Scientist: The target is an isopentenyl-diphosphate delta-isomerase from the FCB group: MTSSVEWLTLVDAHDRPVGVAEKLSVHRDGRLHRAFSVVVVDAQGRWLLQRRAADKYHAGGLWSNTCCGHPRPHEATPVAARRRLGEEMGLTLVLVPAFRFRYRARLNNGLVEHEWDHVFVAFADDAPRPDPREVSDWCWVDPSALDRAVRSDGAAFTPWFRILLAPLRAWLAARRPS

The starting minibinder is: MDKKLYDKYYEKYKNLDDESAKKVFKKLNKIIAERLEKLNGIKFDENFELPPPGFTYQEQVAIKLMIIRQLDKELEE

Predicted starting complex, target first:
């Protein structure tokens, strides 16, 4: 009936796997683990954002990138990112690895995110079909409007999204379009 | 706008040799981490890397300078 235990991949400072641990304990104790973030960019350069469902126990109710999550033990990170994009947003897309970063942030419910976050981009115009248990809203947003929104109301956005915004804009500017 | 800024920085640093470019972008990582910590109250370690495929060290310098400029604009507000 309930699949209640989620195991995360623990990593060291160099992003090398060193073990596994249960998701709640990882976030309670602030243990360094692997995660991913996906951003879908349309042909006009707009980013697909989601609003996290209010009852999610980390960062519920906040706006964030298209999709994020954690690879399962022994699951390759790009495979996990594609799987969760399908589960959360109903999208099956080709993912391009962009960059990764490490951060530590206290969340609004007393939990801690301490992650090596692997960032992926997909280029598509497809409308999402989100799972309403996980996603309460979505929109396409021009990244220049995002800069203003985060500056004026940063508390409405997840910490990892606030971190990845400038690096992702720079990555997109540097890549060669085909 | 973003593409123009990238091109400006790339033009300035494209002729650095690889060893010089490596030293520069490692220093820029430290600056990025400092800016993000100040802006967000979040510790951002020195292992911030952009993906290697398709980017030379000189391109990575330009990318990191762009990030710093954007973060400095945010801190001015």
């Amino acid at each position: 009936m309930t699949s209640s235990v989620e195991w995360l991949t623990l990593v060291d400072a160099h992003d090398r796997p060193v073990g596994v641990a249960e998701k709640l304990s990882v976030h309670r104790d602030g243990r360094l683990h692997r995660a991913f973030s996906v951003v879908v960019v349309d042909a006009q350069g707009r980013w697909l954002l989601q609003r996290r469902a209010a009852d999610k126990y980390h960062a519920g109710g906040l706006w964030s990138n298209t999709c994020c999550g954690h690879p399962r033990p022994h699951e390759a990170t790009p495979v996990a990112a594609r799987r969760r994009l399908g589960e959360e947003m109903g999208l099956t897309l080709v993912l391009v690895p962009a960059f990764r970063f490490r951060y530590r942030a206290r969340l609004n419910n007393g939990l801690v995110e301490h992650e090596w976050d692997h960032v992926f981009v997909a280029f598509a115009d497809d409308a999402p079909r989100p799972d309403p248990r996980e996603v309460s809203d979505w929109c396409w947003v021009d990244p220049s409007a995002l800069d203003r929104a985060v500056r004026s109301d940063g508390a409405a956005f997840t910490p990892w999204f606030r971190i990845l915004l400038a690096p992702l804009r720079a990555w997109l500017a540097a890549r060669r379009p085909s | 706008m973003d593409k123009k800024l990238y091109d400006k920085y790339y033009e300035k640093y494209k002729n650095l040799d690889d060893e010089s470019a490596k030293k520069v972008f490692k220093k820029l990582n430290k600056i990025i981490a400092e800016r993000l910590e100040k802006l967000n109250g979040i510790k951002f370690d020195e292992n911030f890397e952009l993906p290697p495929p398709g980017f030379t060290y000189q391109e990575q310098v330009a990318i990191k300078l762009m990030i710093i400029r954007q973060l400095d604009k945010e801190l001015e507000e």

Where does it sit?

Colleague: Across the target's strand from A98 to R106 and its helical surface from D147 to A174. Residues numbered above 77 are the target's; the rest are the binder's unless I say otherwise. The structures and binding outcomes are all predictions, with no measurements behind them.

Scientist: Does D2L with I67P gain affinity?

Colleague: No, predicted affinity drops sharply. D2 forms a salt bridge with R169, and I67, in helix 3, rests against A166, P167 and A170. The variant has no reliable pose. Proline may disrupt the helix, but leucine also removes a charge pair.

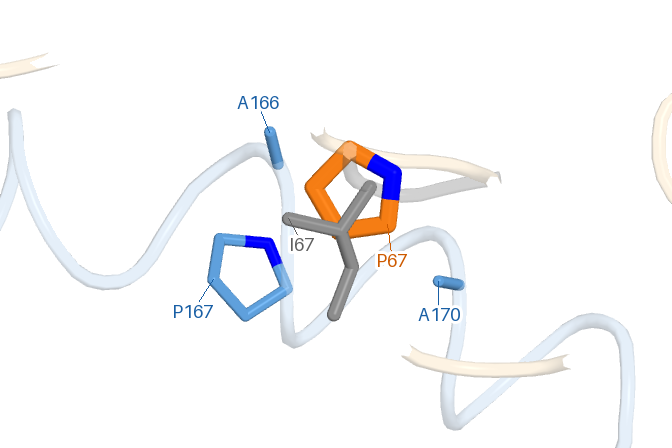
I67P near target A166, P167 and A170, with the old side chain gray, the new one orange and target residues blue. Throughout, dashed lines are the polar contacts of just the one model drawn; the description keeps to bonds found in a majority of the models.

Scientist: Do K43R and P51E improve binding, or are they a liability?

Colleague: They improve predicted binding, giving a new running best with a shifted pose. Loop residue 43 loses its backbone hydrogen bond to R104. Strand residue 51 trades contacts with A98, F99 and W171 for a salt bridge and backbone hydrogen bond to R100. Unlike proline, glutamate offers both a charge and a backbone NH, which may help.

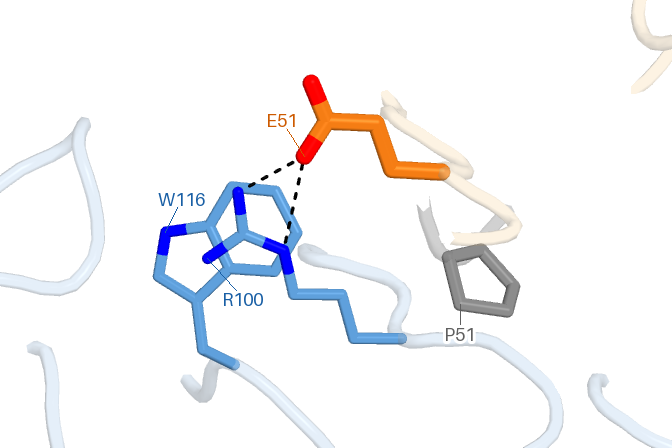
P51E with target R100 and W116, the old binder overlaid on the new pose.

Scientist: How do Q70E and E77L affect recognition?

Colleague: Predicted recognition suffers. In helix 3, Q70 hydrogen-bonds to D147; glutamate pairs with R169 but puts negative charge beside D147. At the binder's tip, leucine gives up E77's salt bridge to R151. Either could be costly.

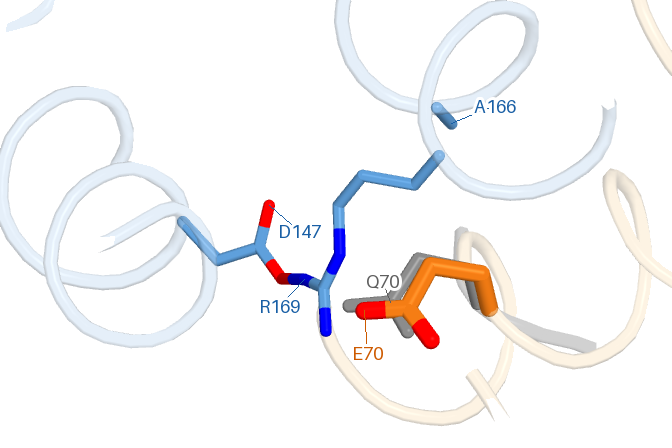
Q70E among target D147, A166 and R169.

Scientist: Do D2Y and F48R tend to improve or spoil binding?

Colleague: They spoil it badly in the prediction. Tyrosine hydrogen-bonds to D147 and touches R169, but the salt bridge goes. Loop residue F48 leaves its hydrophobic partners F101 and I163; arginine reaches the backbone of target A13 and sits near R102, which probably repels it.

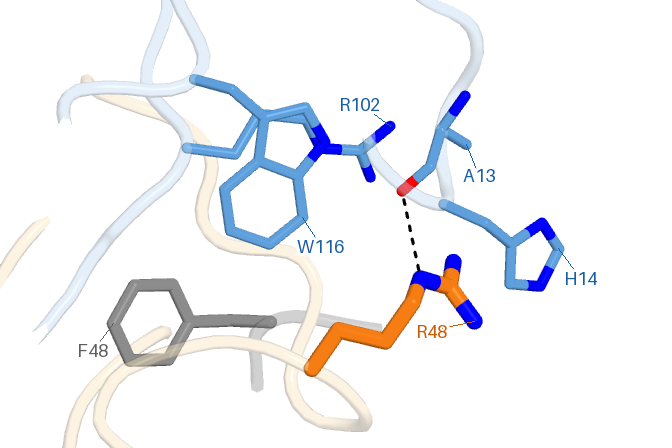
F48R with target A13, H14, R102 and W116, the old binder overlaid on the new pose.

Scientist: Do F44W and F48V damage binding?

Colleague: They do; predicted binding suffers. Loop residue 44 keeps I163 but swaps Y103 for F101, while the smaller V48 keeps F101 and loses I163. D45 also loses its salt bridge to R104. The original phenylalanines may fit this patch better.

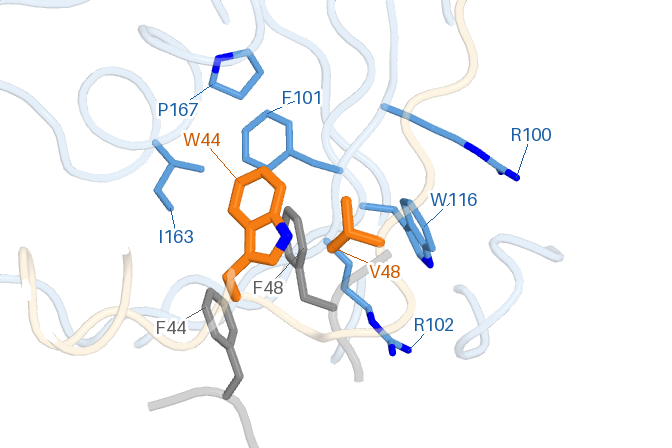
F44W and F48V with target R100, F101, R102, W116, I163 and P167, the old binder overlaid on the new pose.

Scientist: Would L50Y and E74N harm the interface?

Colleague: No, predicted binding benefits greatly, and this becomes the running best. In the strand, tyrosine keeps leucine's contacts with F99 and P167, loses F101, and adds a hydrogen bond to P167's backbone. In helix 3, asparagine replaces a like-charge encounter with D147 by a hydrogen bond. Both look helpful, though their shares can't be separated.

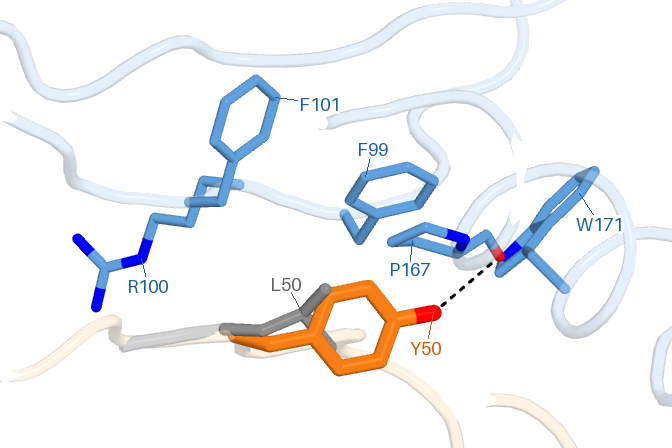
L50Y with target F99, R100, F101, P167 and W171.

Scientist: Is there an affinity gain from I42V and E46K?

Colleague: No, they reduce predicted affinity. In the loop, I42 lies against P159, R162 and I163, whereas the shorter valine touches A105 instead. Lysine loses E46's hydrogen bond to H114 and only grazes the positively charged R102.

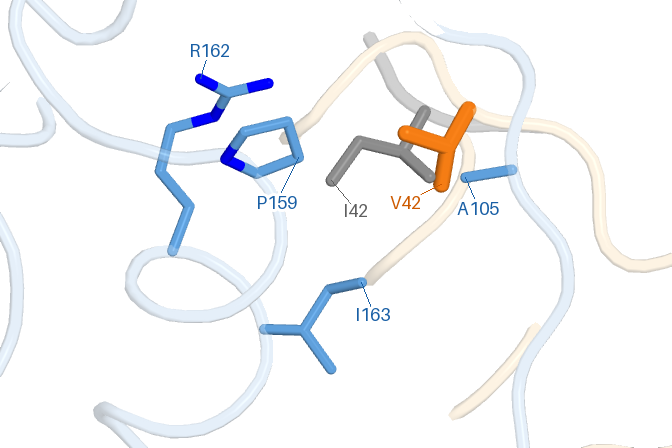
I42V with target A105, P159, R162 and I163.

Scientist: Are E51P and L71K an improvement or a liability?

Colleague: A severe predicted liability. No dependable pose emerges. Proline cannot supply E51's charge or backbone NH to R100, and lysine puts a charge where L71, in helix 3, meets A166. The starting design accommodates P51, so proline alone may not explain this.

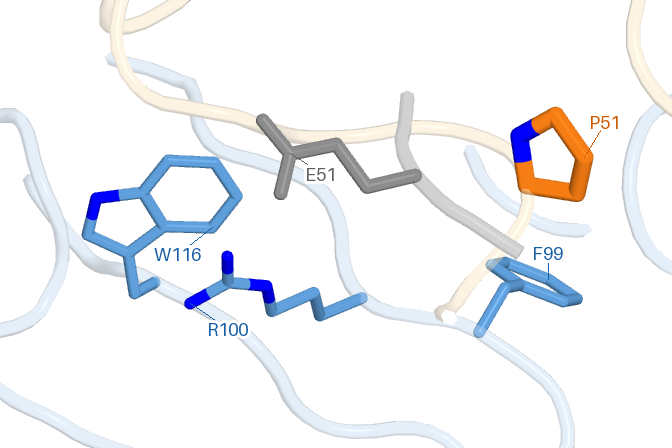
E51P with target F99, R100 and W116, the variant overlaid on the earlier design's pose.

Scientist: What do E49D and E77D do to recognition?

Colleague: Predicted recognition looks essentially the same, and the running best stands. Strand residue 49 keeps its backbone hydrogen bond and salt bridge to R102 and adds contact with W116. D77 still pairs with R151. Shorter acids apparently suffice.

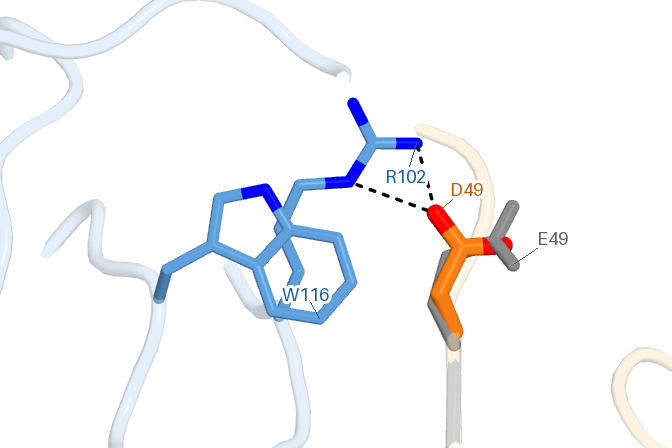
E49D beside target R102 and W116.

Scientist: Do F48Y and P53K help or spoil binding?

Colleague: They tend to spoil it, as modelled. Tyrosine loses I163 and only brushes F101 and R102, perhaps because its hydroxyl suits that hydrophobic spot poorly. Loop residue 53 leaves F99 for A98, gaining a backbone hydrogen bond that apparently doesn't compensate.

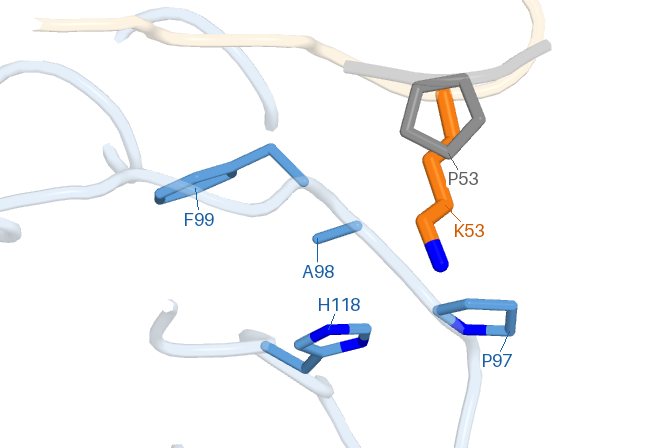
P53K with target P97, A98, F99 and H118.

Scientist: Is binding damaged by I42W and P52Y?

Colleague: It isn't; predicted binding is stable, so neither mutation is kept. Tryptophan retains P159, R162 and I163. Loop residue 52, previously peripheral, now lies against F99 and W171 and hydrogen-bonds to P167's backbone. Losses elsewhere, including D2's salt bridge, may offset that.

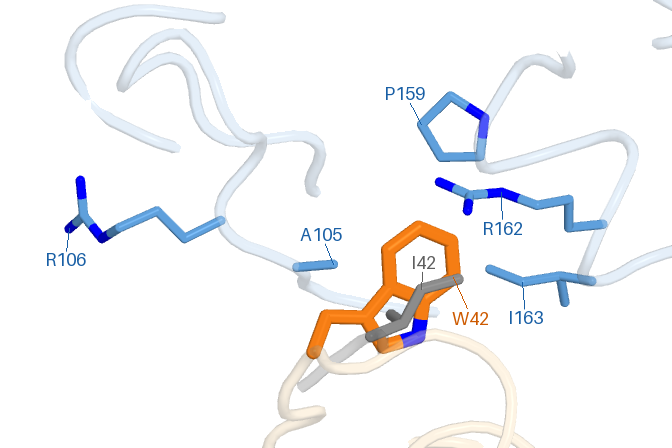
I42W with target A105, R106, P159, R162 and I163.

Scientist: Would E46P and E49W hurt the interface?

Colleague: Yes, predicted binding suffers. Proline loses the H114 hydrogen bond. Tryptophan abandons the backbone bond and salt bridge to R102 for F101 and P167, while F48 loses its hydrophobic partners. The new ring may compete with F48.

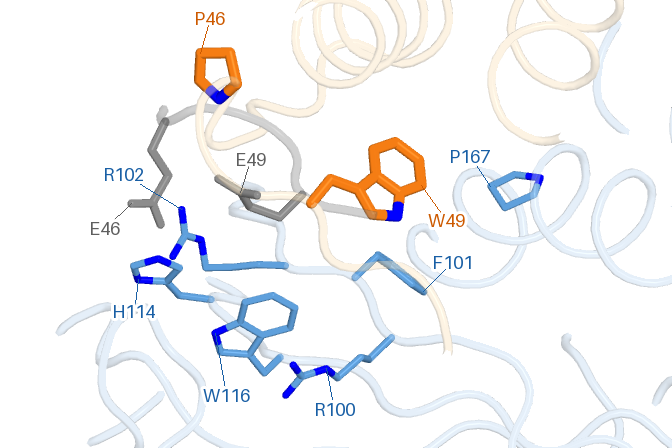
E49W and E46P with target R100, F101, R102, H114, W116 and P167.

Scientist: Do L39I and Q70E raise affinity?

Colleague: No, predicted affinity falls. In helix 2, L39 touches R151, but isoleucine finds no lasting contact. E70 again sits near D147 and pairs with R169, while D2 loses its own bridge to R169. Both rounds with E70 fare worse, suggesting an acid is unwelcome here.

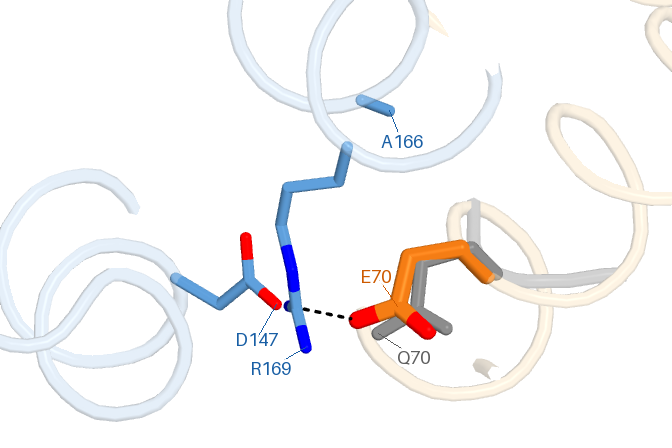
Q70E beside target D147, A166 and R169.

Scientist: Do E46D and E51R improve binding or hinder it?

Colleague: They're a predicted liability. Aspartate loses H114, perhaps for lack of reach. Arginine keeps the backbone bond to R100 and contact with W116, but replaces the salt bridge with neighboring positive charges.

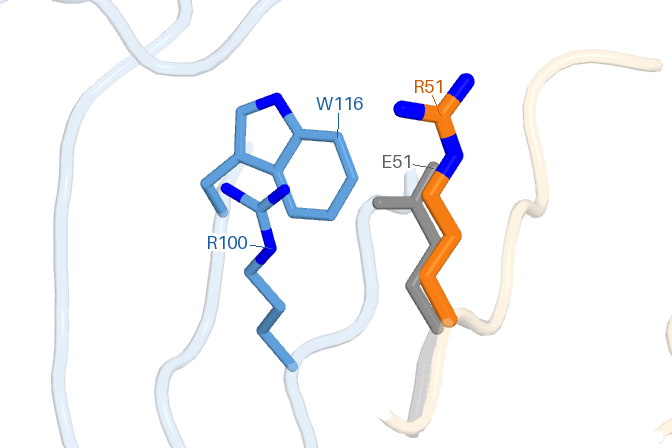
E51R beside target R100 and W116.

Scientist: And how do I63V and Q70I affect recognition?

Colleague: Predicted recognition improves, making this the running best. In helix 3, residue 63 moves from A174 to A170. I70 gives up the D147 hydrogen bond to nestle against A166 and R169. Nonpolar contact plausibly suits that spot, though neither mutation is isolated.

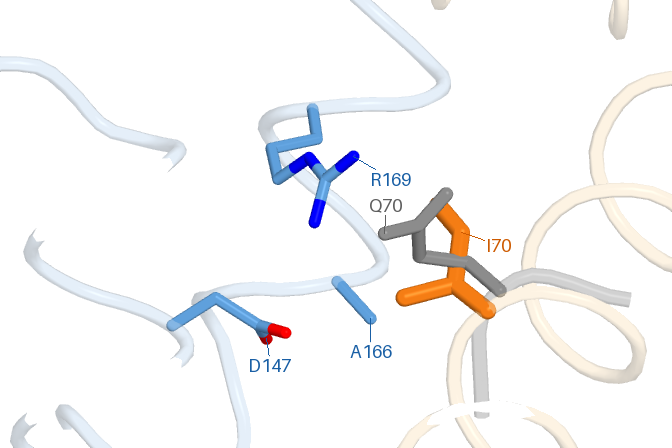
Q70I with target D147, A166 and R169.

Scientist: Which design is best overall?

Colleague: That one, carrying K43R, L50Y, P51E, I63V, Q70I and E74N. It has a confidently modelled interface and is predicted to bind far better than the start: MDKKLYDKYYEKYKNLDDESAKKVFKKLNKIIAERLEKLNGIRFDENFEYEPPGFTYQEQVAVKLMIIRILDKNLEE

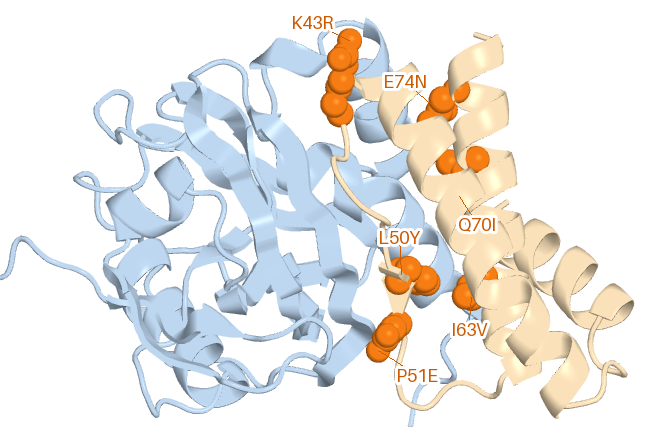
The final complex, target pale blue and binder pale orange, with side chains that differ from the start as orange spheres.

Scientist: So what does this target want?

Colleague: The predictions favor acids along its arginine-rich strand: D45 at R104, glutamate or aspartate at 49 for R102, and E51 at R100, each also bonding backbone to backbone. E46 reaches H114, while D2 and an acid at 77 meet R169 and R151.

They also favor hydrophobic cover: isoleucine or tryptophan at 42, phenylalanines at 44 and 48 around I163, and Y50 against F99 and P167. Along A166 to A170, aliphatic V63, I67, I70 and L71 fit, with neutral, polar N74 near D147 and R151.

They disfavor acids near D147, positive charges facing the strand's arginines, replacing F48, and proline within helix 3. Since every round pairs two mutations, each single-position preference remains an inference.